The target is the regulatory protein RecX from Legionella.

Target sequence: MNKAYAAALRLLTRREHGAFELHNKLKLKGFAPEEIAKALKECQSLGLQDDRRFAESFCRMRVRQGYGPVRVEQELKNLRIVPEIVEEVIEGDQESWVHYAFAVWEKKYKSPADNFAEMQKQKRFLLYRGFTPDVIAEVEAGWRRNPKMKHEEG

Starting minibinder sequence: DDDEEEEEEEEEEEEEEEKEWDNEEFDEEEEKLIEALFEVIEEIEKAEKTGKKTDPELEKKIESLIKQPTLREGLKALLNKYLKSIKLRRAA

Co-folded model of the target and the binder:
């Protein structure tokens, strides 16, 4: 068994990896470019490495950690996931980004701020997490109409 | 300043999440899983090269691995593909 392939298999046992990410990790482990290329080709031909599956797994993980679509999109692009896959993953999420944003906002602050300065601070946090202004506005509007609501609004 | 403290806390939380995502230390159970996977892959490669049917014990190993709750989707898909191939050869 090729040593680069064995190293790749070990990494993929822990979690999904993108092709660019896996390549870089094997490079850091000291494998030659030829060894890396052969290992990646074998992993892909066997279905062990798949950028679409990685992107879906990555998105689920980041959403669980409280991050929005702007952050996820940029991070997937930095990992060299092709634009078509990135777009599908962001748009293909079955749960509403509004729902995710509400959960993050409520967890951090419990309730919407009563004054303008504090409200802008809360919105900056949601923007930092990668939620869009449109999503944030929708969460705010829905929260004011039903202050005790914790359910999905989609 | 409250804003500076809040930013430091968010940066620390993000760093901890990145460490967990990139953790490459494998425990004993993970090493056993990896060794079992290598054995299965090598046995299937031998069967493909020789054209001979695989041992029924290999099928049982694959089924046992698929049942493990920590098995990655890609690995599960690969093992299911092998399992189907083995069953088709046996039926022929």
């Amino acid at each position: 068994m090729n040593k680069a392939y064995a190293a790749a298999l070990r990494l993929l046992t822990r979690r999904e990896h993108g092709a660019f990410e896996l390549h870089n990790k094997l490079k850091l482990k000291g494998f030659a470019p030829e060894e890396i290329a052969k290992a990646l080709k074998e992993c892909q031909s066997l279905g062990l490495q798949d950028d679409r599956r990685f992107a879906e797994s990555f998105c689920r993980m980041r959403v669980r950690q409280g991050y929005g679509p702007v952050r996820v999109e940029q991070e997937l692009k930095n990992l060299r996931i092709v634009p078509e896959i990135v777009e599908e993953v962001i748009e293909g999420d079955q749960e509403s980004w509004v729902h995710y944003a509400f959960a993050v906002w409520e967890k951090k602050y419990k309730s919407p701020a009563d004054n303008f300065a504090e409200m802008q601070k809360q919105k900056r946090f949601l923007l930092y997490r990668g939620f869009t202004p449109d999503v944030i506005a929708e969460v705010e509007a829905g929260w004011r109409r039903n202050p005790k609501m914790k359910h999905e609004e989609g | 300043d409250d804003d500076e403290e809040e930013e430091e806390e968010e940066e620390e939380e993000e760093e901890e999440e990145e460490k967990e995502w990139d953790n490459e230390e494998f425990d004993e159970e993970e090493e056993k899983l990896i060794e079992a996977l290598f054995e299965v892959i090598e046995e299937i490669e031998k069967a493909e090269k020789t054209g001979k049917k695989t041992d029924p014990e290999l099928e049982k190993k694959i089924e046992s691995l698929i049942k493990q709750p920590t098995l990655r989707e890609g690995l599960k898909a690969l093992l299911n593909k092998y399992l189907k191939s083995i069953k088709l050869r046996r039926a022929a």

All structures and binding outcomes here are computed predictions, and none comes from an experiment.

## Variant 1: E14Q

Binder E14, in helix 1, forms salt bridges with target R62 and R71 but lies near the like-charged target E75. The thing to know about E14Q is that it leaves the predicted interaction much as it was. The glutamine hydrogen-bonds to target Y67 and the backbone of Q65, which may offset the lost charge pairing. The starting design stays.

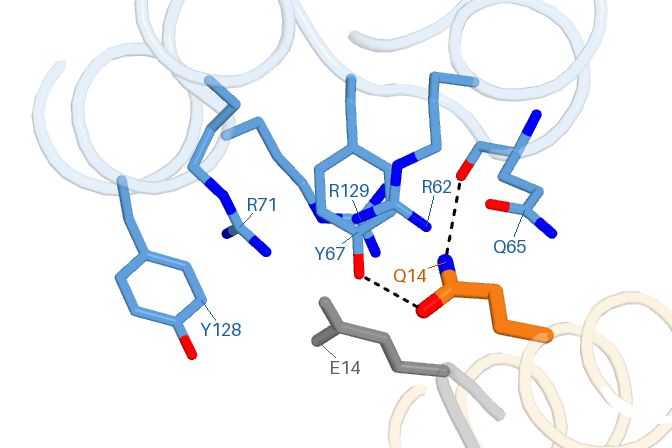
E14Q near target R62, Q65, Y67 and R71, with the old side chain gray, the new one orange and target residues blue. In every panel, a dashed line is a polar contact in that particular model; the discussion ignores those that don't recur across predictions.

## Variant 2: I41N

In helix 2, binder I41 only grazes target L9. After I41N, the binder is predicted to hold the target more loosely than the best design so far does, and the change is dropped. The complex cannot be modelled reliably, so there are no new contacts to inspect. Asparagine is polar and a poor helix former, and may unsettle the binder's own packing.

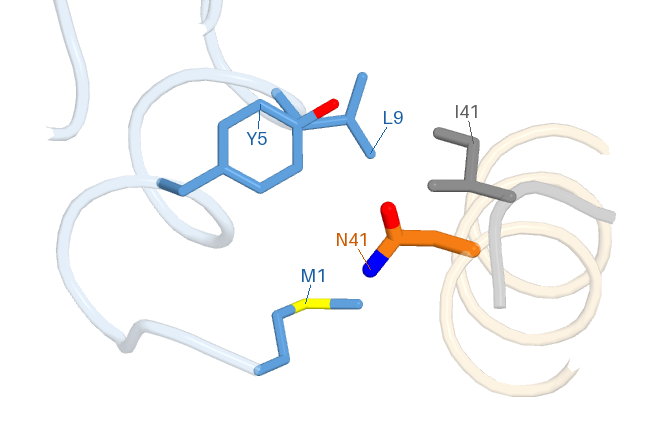
I41N beside target M1, Y5 and L9.

## Variant 3: E6D

Binder E6, early in helix 1, pairs with target K121. The E6D variant shows essentially unchanged predicted binding and is not kept. The shorter aspartate just brushes target K108 and K121, suggesting that the salt bridge contributes little.

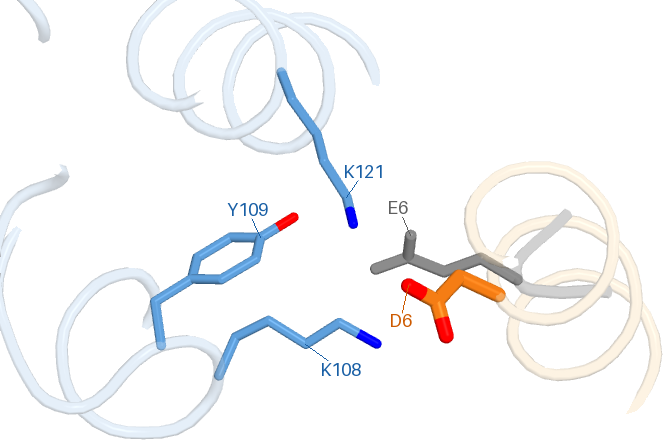
E6D with target K108, Y109 and K121.

## Variant 4: E17D

E17D shortens a helix 1 side chain that rests against target Q65. The predicted outcome for binding is no real change. Aspartate keeps that contact and adds a hydrogen bond to target Y67, apparently worth too little to matter, so E17 stays.

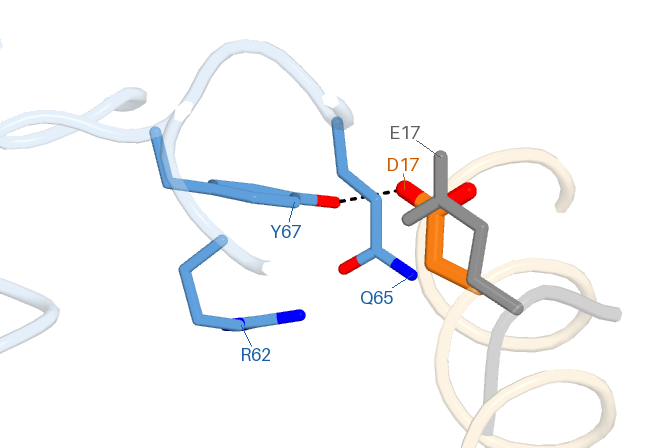
E17D with target R62, Q65 and Y67.

## Variant 5: E6Q

E6Q removes the binder charge that pairs with target K121. Against the target, this variant is predicted to perform on par with the best design so far. Glutamine hydrogen-bonds to target Y109 and lies against F125, probably trading one modest interaction for others. It is not carried forward.

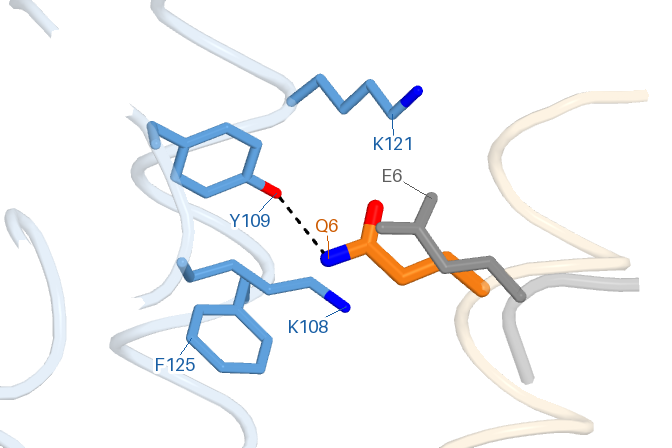
E6Q among target K108, Y109, K121 and F125.

## Variant 6: E31Q

Next is E31Q, in helix 2, where the glutamate makes a salt bridge with target R10. Predicted affinity is maintained. The glutamine finds no lasting partner, so this bridge seems dispensable, perhaps because binder F26, I34 and F38 also engage that arginine. E31 remains.

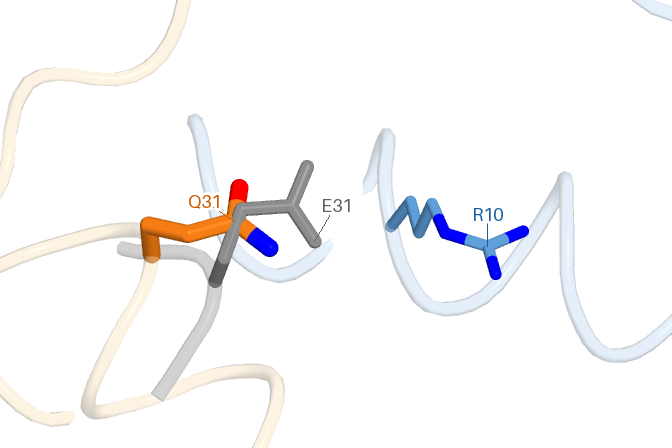
E31Q beside target R10.

## Variant 7: E42A

Binder E42, further along helix 2, makes glancing contact with target M1. The point about E42A is that it leaves the modelled strength of the interaction alone. Alanine has no persistent contact. Elsewhere, binder R72 gains interactions with target E16 and the L12 backbone, while helix 4 loses some packing against target L46, L48 and R53. These shifts may cancel, and the change is set aside.

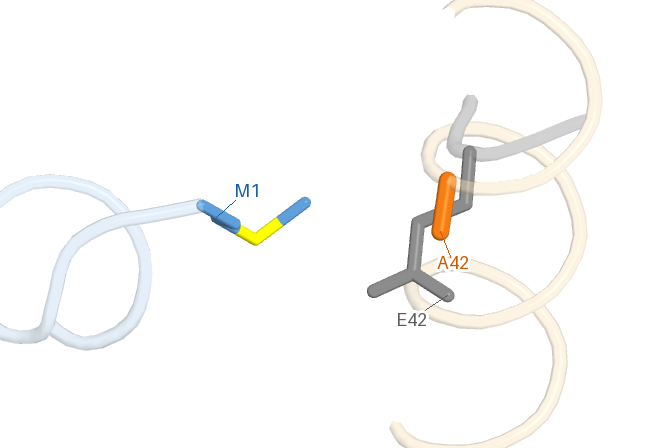
E42A beside target M1.

## Variant 8: E14L

E14L puts a hydrophobic side chain in place of the glutamate that bridges to target R62 and R71. After this change, the binder is expected to hold on about as tightly as the best design so far. Leucine settles against target Q65 and Y67. As with glutamine, the charge appears unnecessary here, but its replacement brings no gain and is not kept.

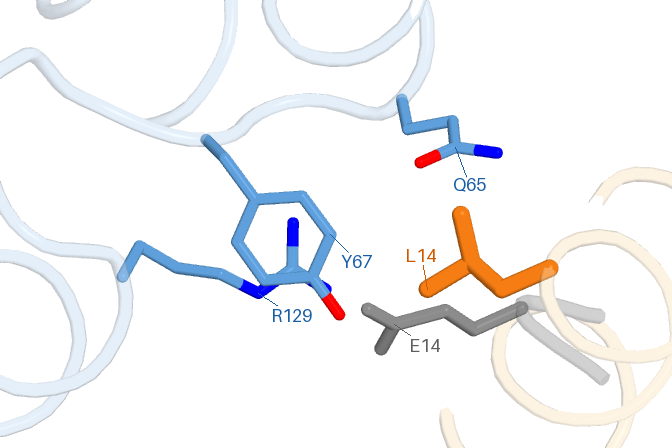
E14L near target Q65, Y67 and R129, with the old binder superposed on the new pose.

## Variant 9: E6Y

E6Y swaps the binder's partner for target K121 for an aromatic residue. The variant shows unchanged binding in the prediction. Tyrosine makes no stable contact with the target. Since aspartate, glutamine and tyrosine all do about as well as glutamate, position 6 is probably peripheral, and it stays as it is.

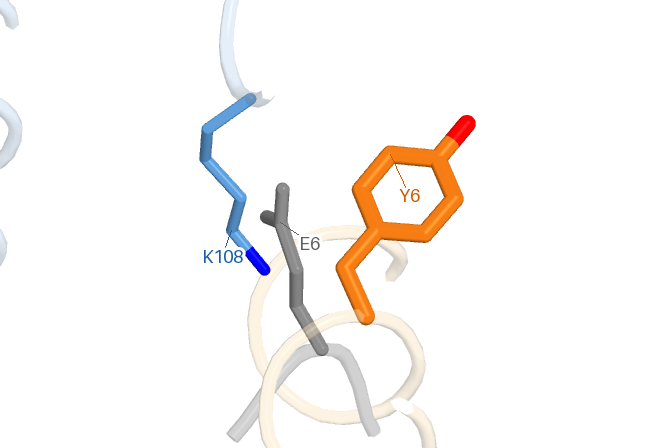
E6Y near target K108, with the old binder superposed on the new pose.

## Variant 10: E24D

Binder E24, in the loop after helix 1, lies against target L11 and pairs with K25 and K29. The change is E24D, and the computed outcome for binding is no difference. Of those contacts, aspartate keeps only the bridge to target K25, while binder E42 gains packing against target M1. A shorter acid seems sufficient, though E24 is retained.

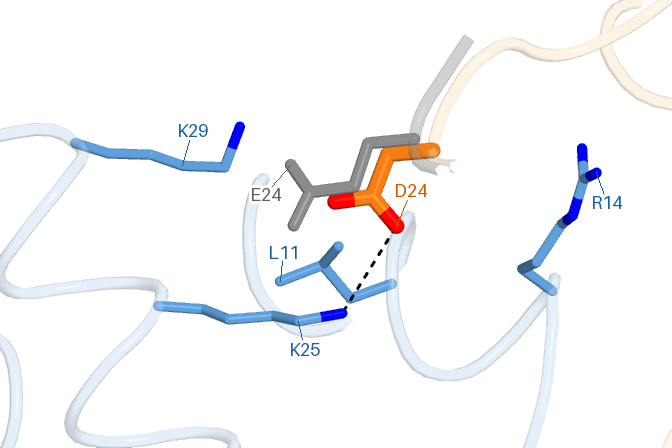
E24D with target L11, R14, K25 and K29.

## Variant 11: L33E/I34K/F38L

These changes all fall in helix 2, where L33 skims target T13, I34 contacts target R10 and T13, and F38 covers target M1, A6, L9 and R10. The L33E/I34K/F38L variant is predicted to perform level with the best design so far and is not adopted.

E33 has no settled contact, K34 keeps target T13, and L38 keeps only target R10. Binder W21 loses target F58, and binder E24 loses target L11 and K25. In possible compensation, binder I41 packs against target L9 and binder R72 hydrogen-bonds to the target L12 backbone. The individual effects cannot be separated.

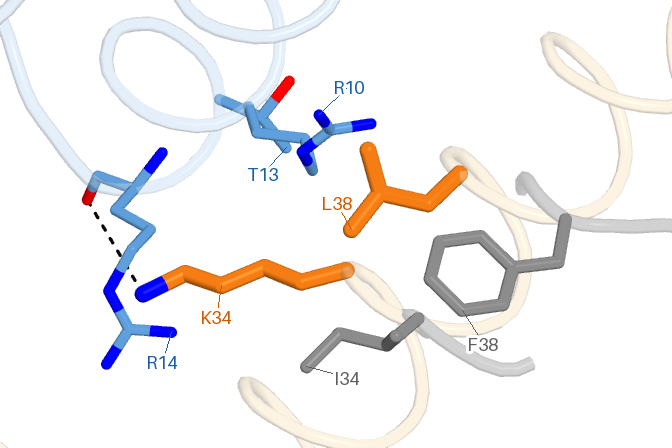
F38L and I34K near target R10, T13 and R14, with the old binder superposed on the new pose.

## Variant 12: E24Q/E31R/L75V

Now comes E24Q/E31R/L75V. Binder E24 contacts target L11, K25 and K29, binder E31 pairs with target R10, and binder L75, in helix 4, sits against target T13 and L48. Predicted affinity worsens, and the set is discarded.

No trustworthy arrangement of the complex emerges. Arginine at 31 could repel target R10, glutamine at 24 gives up charge pairing, and valine is shorter than leucine and less suited to a helix. Any of these might contribute.

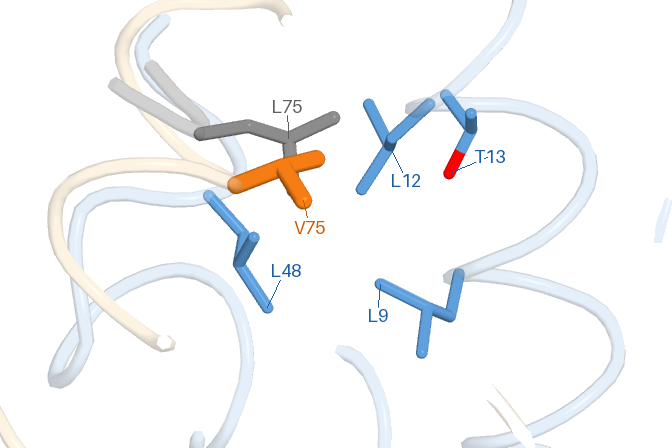
L75V with target L9, L12, T13 and L48.

## Variant 13: L75E

L75E puts an acid where the binder's leucine meets target T13 and L48. The thing to know about this change is that it strengthens the predicted interaction, making this the best design so far.

Glutamate keeps only the contact with target L48. Elsewhere, binder E17 gains a hydrogen bond to target Q65, and binder E42 packs against target M1 and bonds to its backbone. The local contacts do not explain the gain, since the new charge has no evident partner.

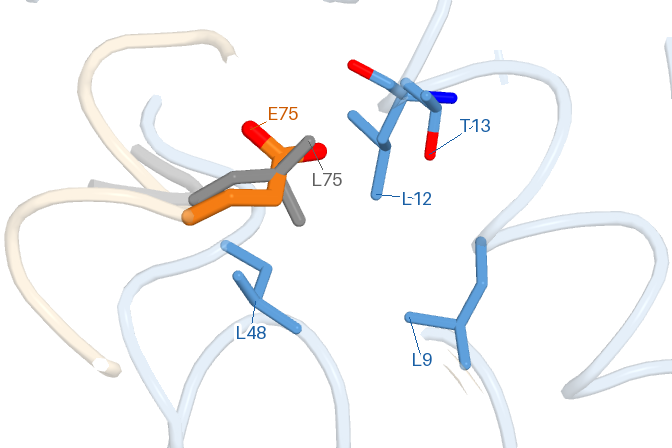
L75E with target L9, L12, T13 and L48.

## Variant 14: E75F

The binder's new E75 touches only target L48. After E75F, the binder is predicted to hold the target more tightly than the best design so far does, and phenylalanine is carried forward.

The ring spans target L9, L12, T13 and L48, plausibly covering this largely hydrophobic patch better than leucine or glutamate can. Hydrophobicity alone cannot be the rule, because glutamate beat leucine. Other shifts may also count: helix 1 gains contacts with target K121, R124 and F125 while losing the hydrogen bond to Q65, and binder E73 moves clear of both target R53 and the like-charged target E16.

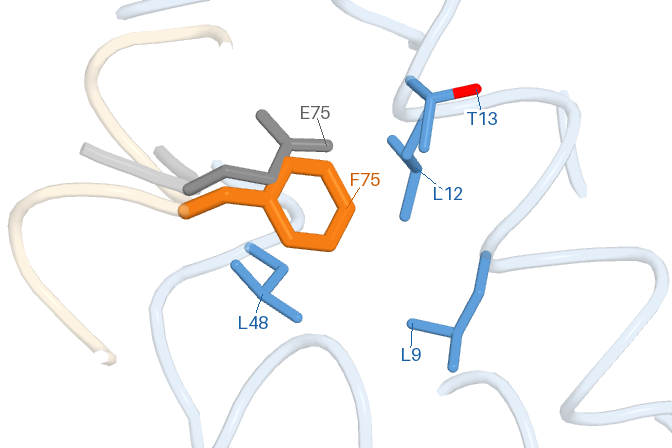
E75F with target L9, L12, T13 and L48.

## Variant 15: E8F

Binder E8, in helix 1, has no regular contact with the target. The E8F variant shows much the same predicted binding and is not kept. The ring finds no partner either. Binder E6, E13 and E14 lose their links to target K121, R129 and Y128, respectively, again suggesting that this stretch contributes little.

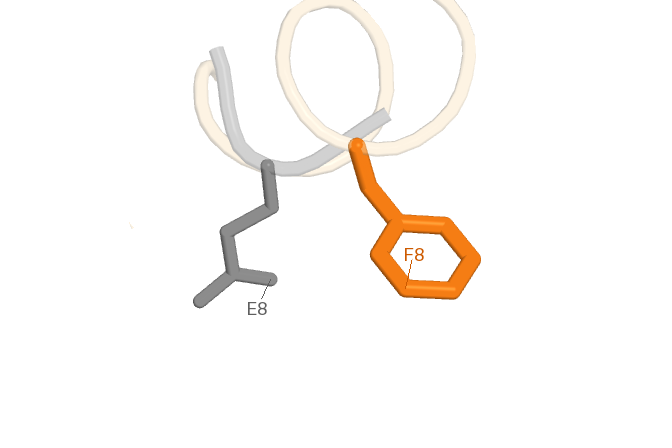
E8F with the old binder superposed on the new pose and no target residue near enough to draw.

## Variant 16: E14Q/I41L/G74P

In the best design so far, binder E14 pairs with target R71 and hydrogen-bonds to target Y128, binder I41 rests on target M1, and binder G74, in helix 4, grazes target L48. The changes are E14Q/I41L/G74P. The predicted outcome for binding is an improvement, and all three are carried forward.

Q14 only brushes target Y67, and L41 lightly meets target M1 and L9, whereas P74 packs against target L48 and R53. Binder R72 gains a hydrogen bond to the target L12 backbone, while helix 1 loses contacts with target K121, R124 and F125. Proline may add surface and stiffen the start of helix 4, and leucine, unlike asparagine, keeps position 41 hydrophobic. E14Q alone was neutral in the starting design, but no single change can be credited here.

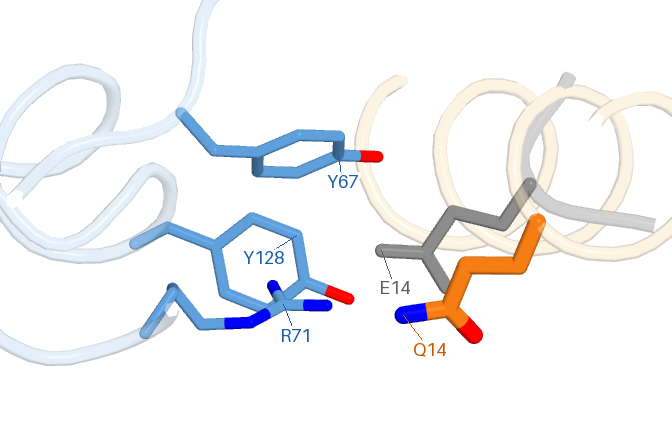
E14Q with target Y67, R71 and Y128.

## Variant 17: W21Y

Binder W21, late in helix 1, lies against target R15, F58 and M61 and makes a backbone hydrogen bond to R15. Against the target, the W21Y variant is predicted to perform on par with the best design so far. Tyrosine loses target F58 but keeps the other contacts and adds a hydrogen bond to target R15, which may balance its smaller ring. W21 stays.

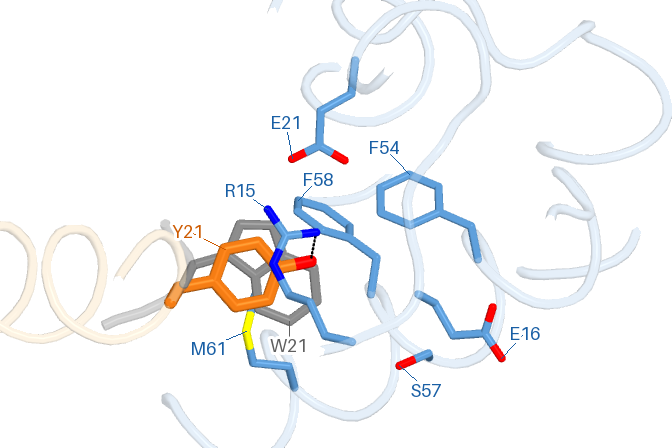
W21Y with target residues including R15, F54, F58 and M61.

## The final design

The best design overall is variant 16, which differs from the start by E14Q/I41L/G74P/L75F. It is predicted to bind far better than the starting design, and its interface is modelled with confidence.

Final sequence: DDDEEEEEEEEEEQEEEEKEWDNEEFDEEEEKLIEALFEVLEEIEKAEKTGKKTDPELEKKIESLIKQPTLREPFKALLNKYLKSIKLRRAA

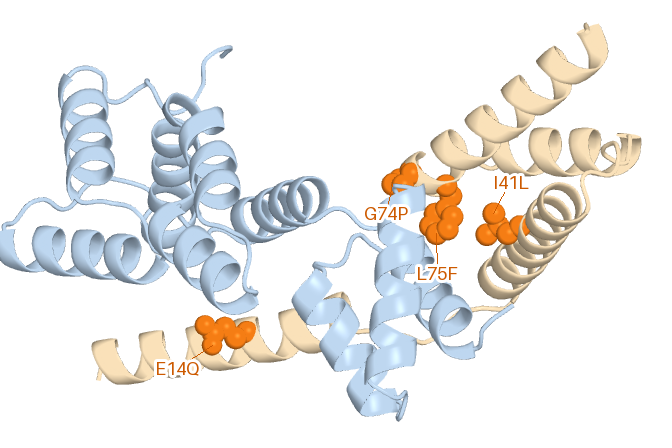
The final complex, with the target pale blue, the binder pale orange and the side chains changed by E14Q/I41L/G74P/L75F as orange spheres.

## What RecX wants from a binder

The predictions favor broad packing over target L9, L12, T13, L46 and L48. The clearest preference is for phenylalanine at binder position 75, with L78 packing nearby. Proline at 74 and leucine at 41 belong to a favored combination, though neither was tried alone.

Around this patch, the modelled interface centers on target R10, R14 and R15. Binder E31, E30 and D22 supply their respective counter-charges, binder W21, F26, I34 and F38 provide hydrophobic packing, and binder N23 and E25 make backbone hydrogen bonds to target R14. Binder R72 reaches target E16 and the L12 backbone. Several of these positions were never varied, so their importance is inferred from contacts. Others have latitude: tyrosine serves at 21, aspartate at 24 and glutamine at 31.

The predictions give no reward for the single changes tried at binder positions 6, 8, 14 and 17, even where new hydrogen bonds form. They disfavor E24Q/E31R/L75V as a set, and they favor keeping position 41 hydrophobic and avoiding asparagine there, however slight its contact with the target looks.